# A nanobody against a Methylococcaceae acylphosphatase

The target is acylphosphatase from Methylococcaceae.

Target sequence: MNTIHIIVSGRVQGVYFRAHTKKQAIKQGITGFVSNKKDGSVEIVACANQQSLDSFVSWCNKGPLLAKVSNVLVNDHSITESFTQFEIR

Starting nanobody, numbered sequentially along the chain: EVQLVESGGGLVQTGDSLRLSCAASGSISRGGIYAWFRQAPGKQRELVARVKNPNTIYYADFAKVRFTISRDTAKQTVYLQMSSLRPEDTAVYYCAVVDPVGGYWGQGTQVTVSS

Predicted structure:
């Protein structure tokens, strides 16, 4: 199990990005959260096995069909929280 | 299962008007965002316009003056009224819808504008 921090940039708010992120996360067994940031980006914290996280990051590069993702920044994150579900914040 | 069917494409002359329609079958949530994209040969698919509700409409710069998007919520139908058509508007036009559950594409309808 590993936890990563993801910042998705581009035209990514107002296109149901968070809702589709939650659907994708549940499908892949990922816990954590997704939120809109004030700068227009989408922030995701995701916890799962590495295979699931790699697939999830690949999805983040595409997003829902109305999104135009310009960059996906991924960092490893120290586990300071435990998550039992995937939330929209 | 949601399916989108475009209609109204065809061959027209420069300066003509054309109205595209896209009807959705199946259930789309009330907050669905309806959009038109286009793809010219050898180019990437690009957003033309999108609508969520009558007060939330976006147009690409090339479309702002000449094109109007609208929807009929009761019929689950989105329209693109295109006027003053130019040869550079030649493309396959695709209907798209996104809601919290899913995202859907139509098959596309060809618009060809001759000089």
């Amino acid at each position: 199990m590993n936890t990563i921090h993801i910042i998705v940039s581009g035209r990514v708010q107002g296109v149901y990005f968070r809702a589709h992120t939650k659907k994708q996360a549940i499908k892949q067994g990922i816990t954590g959260f997704v939120s809109n940031k004030k700068d227009g980006s989408v922030e995701i914290v995701a916890c799962a096995n590495q295979q699931s996280l790699d697939s999830f990051v690949s999805w983040c590069n595409k997003g829902p069909l109305l999104a135009k993702v310009s960059n996906v920044l991924v960092n490893d994150h120290s586990i300071t929280e435990s998550f039992t579900q995937f939330e929209i914040r | 299962e949601v399916q989108l069917v475009e209609s109204g494409g065809g061959l027209v002359q420069t300066g003509d008007s054309l109205r595209l329609s896209c009807a959705a079958s199946g259930s789309i949530s009330r907050g669905g965002i309806y959009a038109w994209f286009r793809q010219a040969p050898g180019k990437q698919r690009e957003l033309v316009a999108r609508v969520k509700n009558p007060n939330t409409i976006y147009y690409a710069d090339f479309a702002k003056v000449r094109f109007t998007i609208s929807r009929d919520t009761a019929k689950q139908t989105v329209y693109l009224q295109m006027s003053s058509l130019r040869p550079e508007d030649t493309a396959v036009y695709y209907c798209a819808v996104v809601d919290p559950v899913g995202g859907y594409w139509g098959q596309g309808t060809q618009v060809t504008v001759s000089s």

All structures and binding effects described here are computed, and experiments would be needed to confirm them.

## CDR1 and CDR3 around target Y16 and H20

Relative to the starting nanobody, I33T probably binds far worse. In the binder's CDR1, I33 rests against target loop residues Y16 and L66. With the smaller, more polar threonine, no reliable binding arrangement emerges, which suggests that these two target side chains need a substantial nonpolar partner. The starting nanobody remains the current lead.

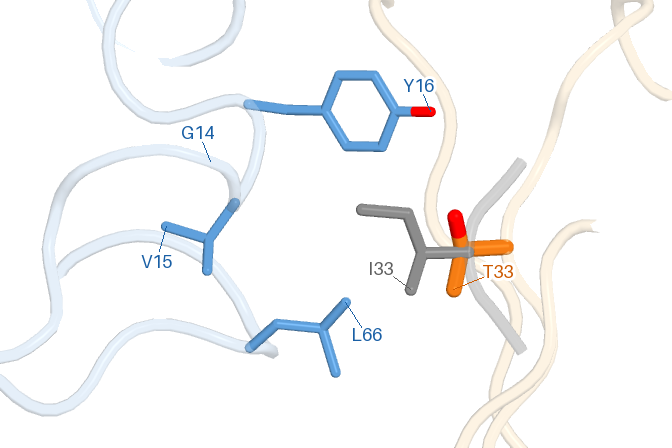
I33T, with the old side chain in gray, the new one in orange, and target G14, V15, Y16 and L66 in blue. Dashes in these pictures mark polar contacts in a single prediction; a bond that most other predictions lack is treated as absent in the text.

In terms of binding, R30A presumably leaves the nanobody about on par with the current lead. Neither arginine nor alanine at this CDR1 position keeps a steady contact with the target, so the long, charged side chain appears dispensable. The mutation is not carried forward.

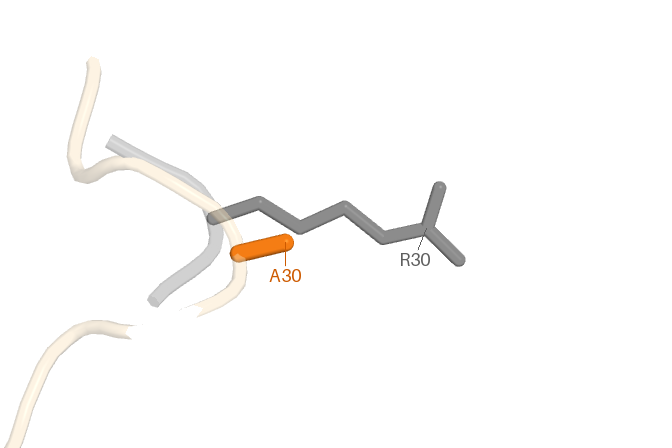
R30A, with no target residue near enough to be drawn.

Predicted affinity for the design combining G32A, P100A and Y104W goes up. Before and after, binder residue 32 grazes target Y16, residue 100 in CDR3 lies against the same tyrosine, and residue 104 only brushes target L65. These contacts do not explain the gain, and no single mutation can be credited. All three pass into the new lead.

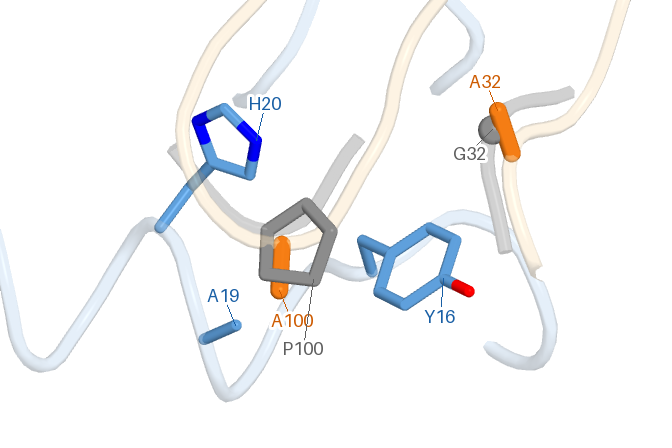
P100A and G32A beside target Y16, A19 and H20.

The prediction for I33L, V98K and A100G together is much poorer binding, and none is kept. In the current lead, I33 meets target V15, Y16 and L66, V98 nestles against target H20, L65 and L66, and A100 leans on target Y16. The variant cannot be placed with confidence. A lysine charge beside two leucines is a plausible cause, although the other mutations also reshape nonpolar contacts.

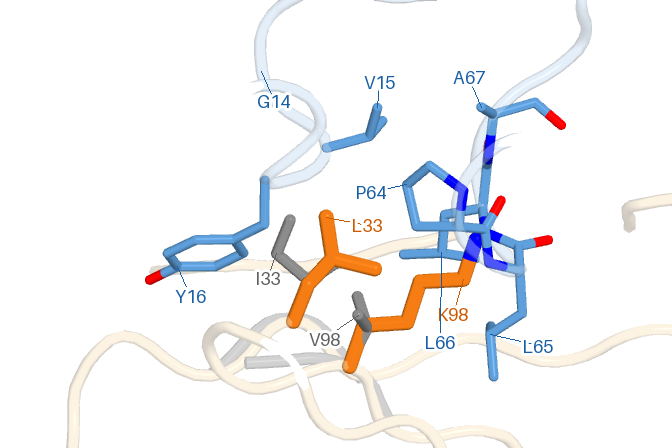
V98K and I33L, laid onto the earlier design's pose, with target G14 to Y16 and P64 to A67.

Given G102K, the design is expected to fall short of the current lead in binding. Glycine and lysine alike make only glancing contact with H20, on a target helix, so the contacts offer no explanation. CDR3 may benefit from glycine's backbone freedom here, and G102 stays.

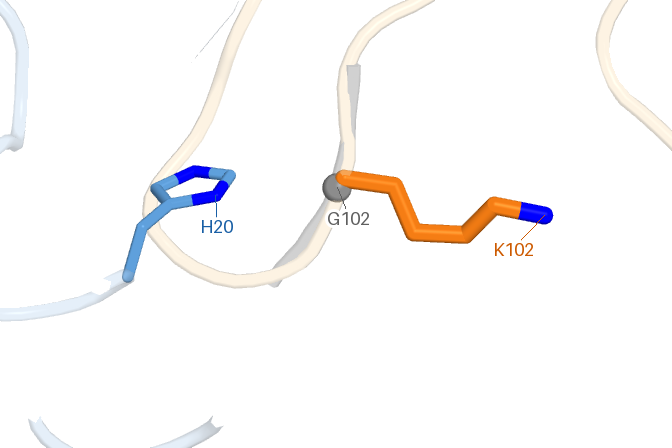
G102K near target H20.

## CDR3 along the target helix, and CDR1 position 31

Benchmarked against the current lead, the design with G31E, T56N and V101E ranks higher for predicted binding and takes its place. Binder residue 31 keeps its backbone hydrogen bond to target Y16, and residue 56 has no lasting contact in either form. Where V101 has a backbone hydrogen bond to target K23, E101 forms a salt bridge, and binder V98 now also reaches target Y16. The new charge pair is the likeliest contributor, though it is not tested alone.

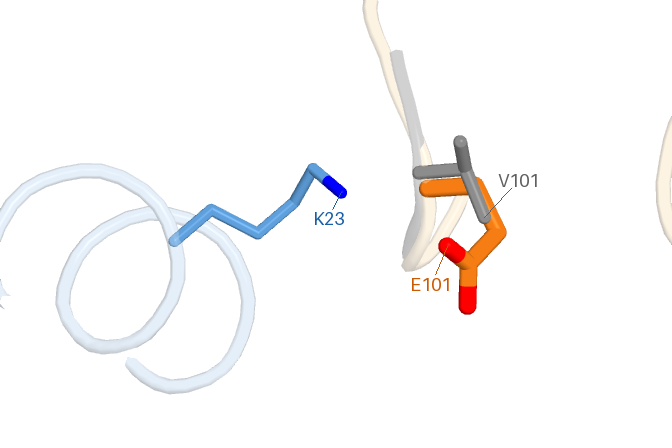
V101E opposite target K23.

Compared with the current lead, D99H probably binds far worse and is set aside. The histidine preserves the backbone hydrogen bond to target H20 and adds contact with target Y16. However, binder V98 loses Y16, and binder E101 trades its salt bridge with target K23 for a backbone hydrogen bond. The bulkier ring seems to gain its contact by disturbing its neighbors in CDR3.

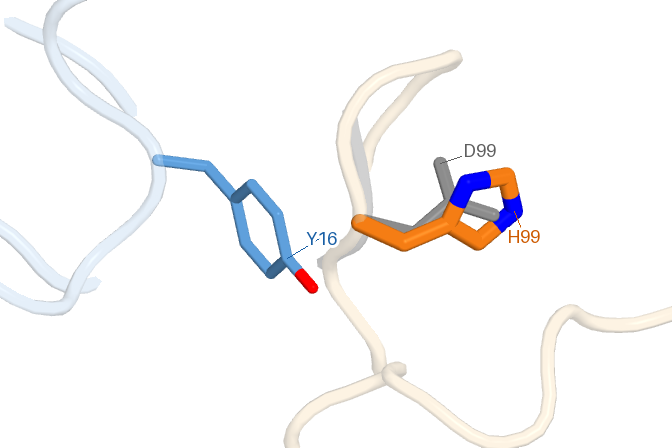
D99H beside target Y16.

E31V presumably makes the nanobody about equal to the current lead as a binder. The hydrogen bond to target Y16 involves the backbone and persists with glycine, glutamate or valine at binder position 31. Side-chain charge therefore seems to matter little here, and E31 is retained.

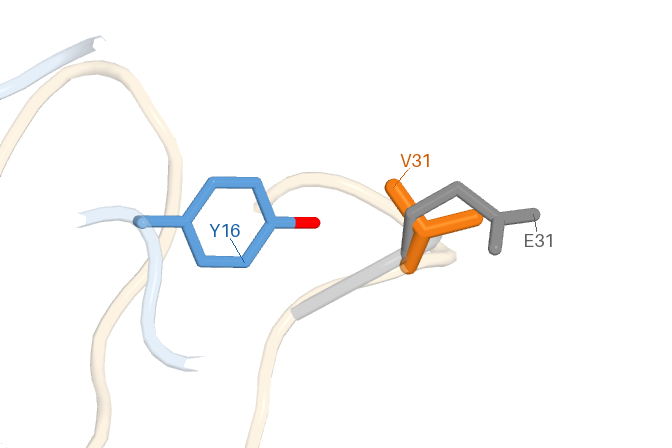
E31V next to target Y16.

Predicted affinity goes down with A100P, E101Y and W104Y, so the current lead stands. The restored proline still lies against target Y16, and the restored tyrosine still skims target L65. Binder Y101 has only a backbone hydrogen bond to target K23, and V98 loses its contact with target Y16. Losing the salt bridge is a reasonable explanation, but the two reversions may share the cost.

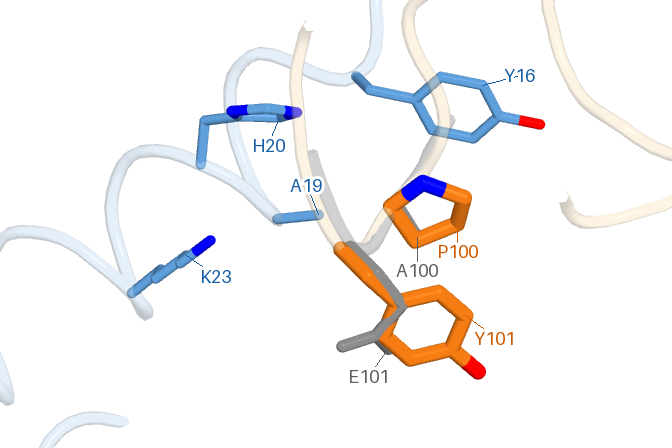
A100P and E101Y with target Y16, A19, H20 and K23.

For A100S, the computed verdict is essentially unchanged binding. Serine sits against target Y16 much as alanine does. The position apparently tolerates a small polar side chain without profiting from the hydroxyl, and A100 stays.

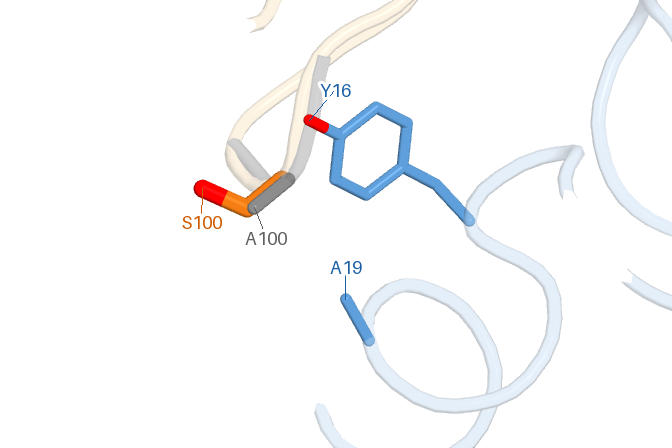
A100S beside target Y16 and A19.

## CDR2 opposite target R11

Given R50D, the design is expected to surpass the current lead in binding by a wide margin. Binder R50 holds a positive charge close to that of target R11. Aspartate instead forms a salt bridge with R11 and also settles against target L66. Because the mutation comes alone, the gain belongs to it, most plausibly because repulsion gives way to attraction. This design becomes the current lead.

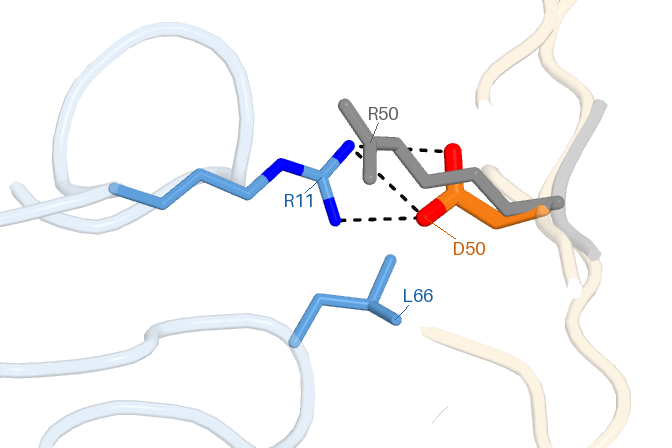
R50D with target R11 and L66.

Set against the current lead, the design with E31D, A35Y and D50T ranks far lower for predicted binding and is dropped. It has no dependable pose, so only the old contacts offer clues. Threonine cannot supply the charge that pairs D50 with target R11, and a tyrosine may crowd target L66, which the small A35 just reaches. Binder position 31, tolerant so far, is a less likely cause.

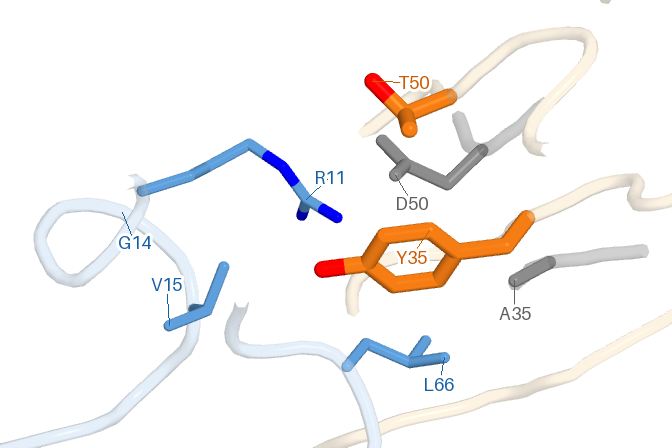
A35Y and D50T with target R11, G14, V15 and L66.

## Across the three CDRs

Relative to the current lead, the combination of A32D, I33S and A100V probably binds much worse. Binder residue 32 still only grazes target Y16, while S33 offers that tyrosine a hydrogen bond in place of isoleucine's packing with Y16 and L66. V100 extends to target A19 and E101 gains a backbone hydrogen bond to target K23, but A96 loses target L65 and V98 loses target H20. In keeping with I33T, polarity at position 33 seems a poor substitute for nonpolar bulk. None of the mutations is kept.

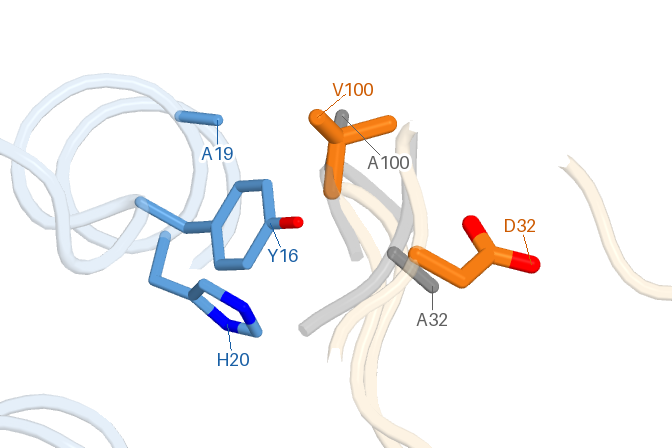
A100V and A32D near target Y16, A19 and H20.

D50T, G102D and G103R presumably make the binder far inferior to the current lead, which stays in place. No trustworthy complex is obtained. The design removes the acidic partner of target R11 and puts charged side chains on two CDR3 glycines that lightly touch target H20, with G103 also brushing target L65. Lost charge pairing, an altered loop shape or both could be responsible.

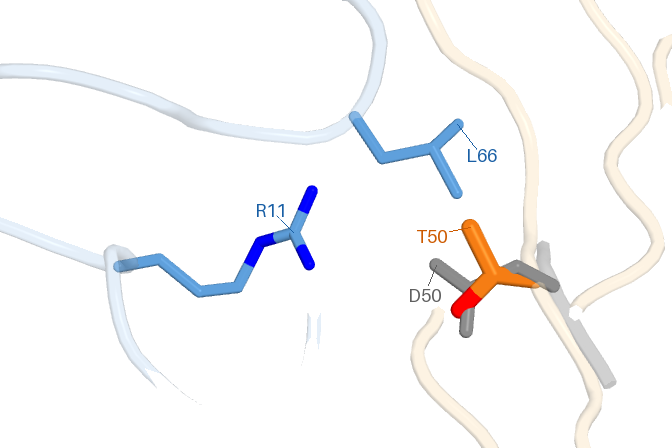
D50T facing target R11 and L66.

Predicted affinity for the design with A32V, A96P and E101R falls sharply, and it is not pursued. Binder residue 32 remains at the edge of target Y16, and P96 keeps contact with target L65. R101 has a backbone hydrogen bond to target K23 but no salt bridge. Elsewhere, D50 loses target L66, and V98 loses target Y16 and H20. The charge reversal likely hurts, and proline may distort the base of CDR3.

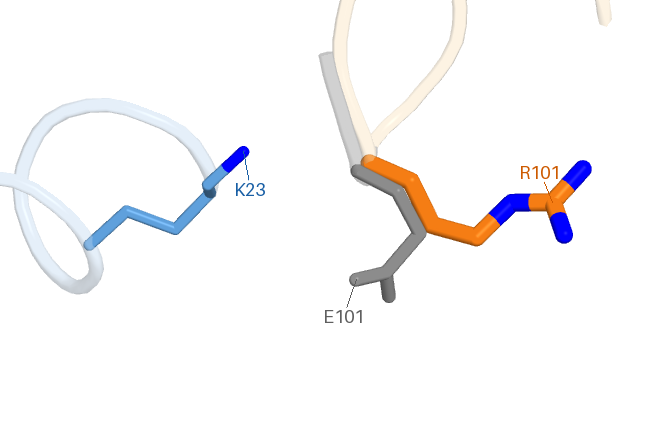
E101R opposite target K23.

The modelled result of D50N, K52I and A100G is poorer binding, leaving the current lead unchanged. Binder N50 makes a hydrogen bond to target R11 in place of the salt bridge and no longer meets target L66. I52 lacks lysine's faint contact with target Y16, and G100 only skims Y16 and the target helix. Binder Y58 also loses target R11, although I33 gains target V15. A neutral amide may replace aspartate only in part, but the looser packing at position 100 could matter too.

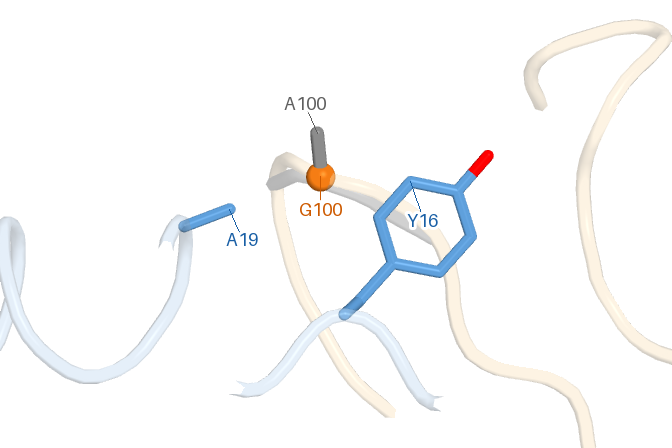
A100G beside target Y16 and A19.

With I33L, D99A and E101L, the design is expected to fall far short of the current lead in binding. Binder L33 contacts target V15 as well as Y16 and L66, A35 closes in on target L66, and A99 keeps the backbone hydrogen bond to target H20. L101 exchanges the salt bridge with target K23 for a backbone hydrogen bond. The extra packing apparently cannot offset the removal of two acidic side chains, though leucine's shape may itself fit less well. These mutations are discarded.

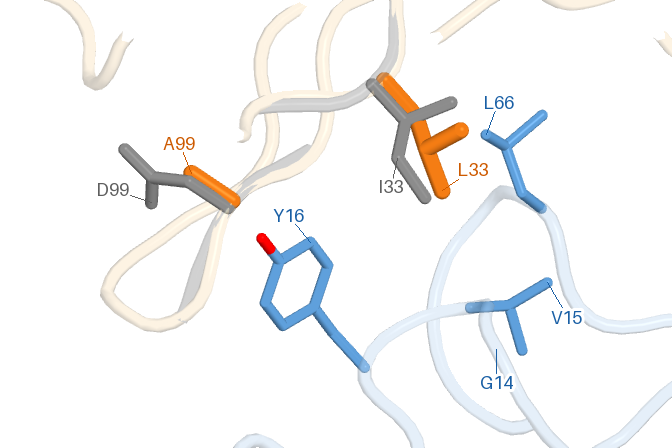
I33L and D99A with target G14, V15, Y16 and L66.

Benchmarked against the current lead, the design with D50R, A100P and E101Y ranks far lower for computed binding. Binder R50 touches target R11 but again brings like charges together. P100 still lies against target Y16, whereas V98 loses it, and Y101 has only a backbone hydrogen bond to target K23. Both salt bridges are gone, which probably accounts for much of the decline.

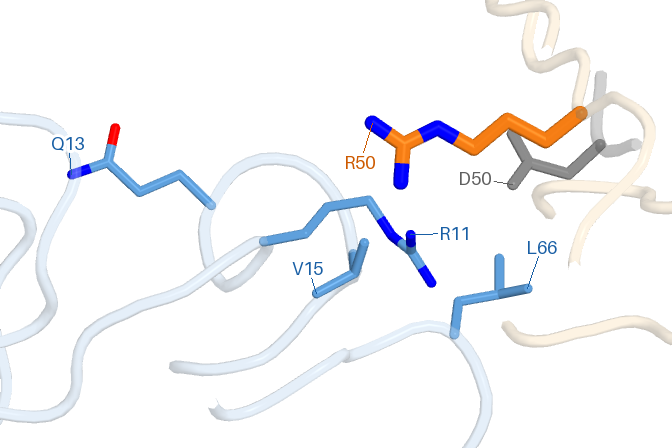
D50R with target R11, Q13, V15 and L66.

## The interface as a whole

The best design overall is the one produced by R50D. It carries G31E, G32A, R50D, T56N, P100A, V101E and Y104W. Its interface is modelled with confidence, and it is predicted to bind far better than the starting nanobody.

Final sequence: EVQLVESGGGLVQTGDSLRLSCAASGSISREAIYAWFRQAPGKQRELVADVKNPNNIYYADFAKVRFTISRDTAKQTVYLQMSSLRPEDTAVYYCAVVDAEGGWWGQGTQVTVSS

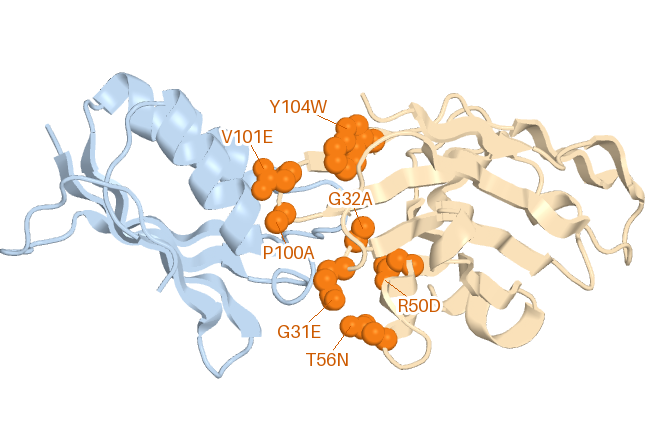
The final complex, with the target in pale blue, the binder in pale orange and side chains that differ from the start as orange spheres.

The predictions favor a nonpolar center flanked by acidic side chains. In the center, binder I33 and V98 cover target Y16 and L66, with V98 also meeting H20 and L65. Binder A96 and framework residues F37 and W105 add to the cover of the target's leucine pair. Alanine or serine suits binder position 100, against target Y16.

On the flanks, the clearest predicted preference is for aspartate at binder position 50, opposite target R11, which binder Y58 also contacts. Glutamate at 101 is favored opposite target K23, although that evidence comes only from combined mutations. Aspartate at 99 is worth keeping even though its hydrogen bond survives substitution, while positions 30 and 31 tolerate the single changes tried.

The predictions argue against small polar residues at binder position 33, a positive charge at 50, and lysine in place of glycine at 102. Less directly, they also disfavor neutral replacements at 50 or 101 and a positive charge at 98 or 101. Additional contacts offer no expected benefit when they come at the cost of the central packing or either charge pair.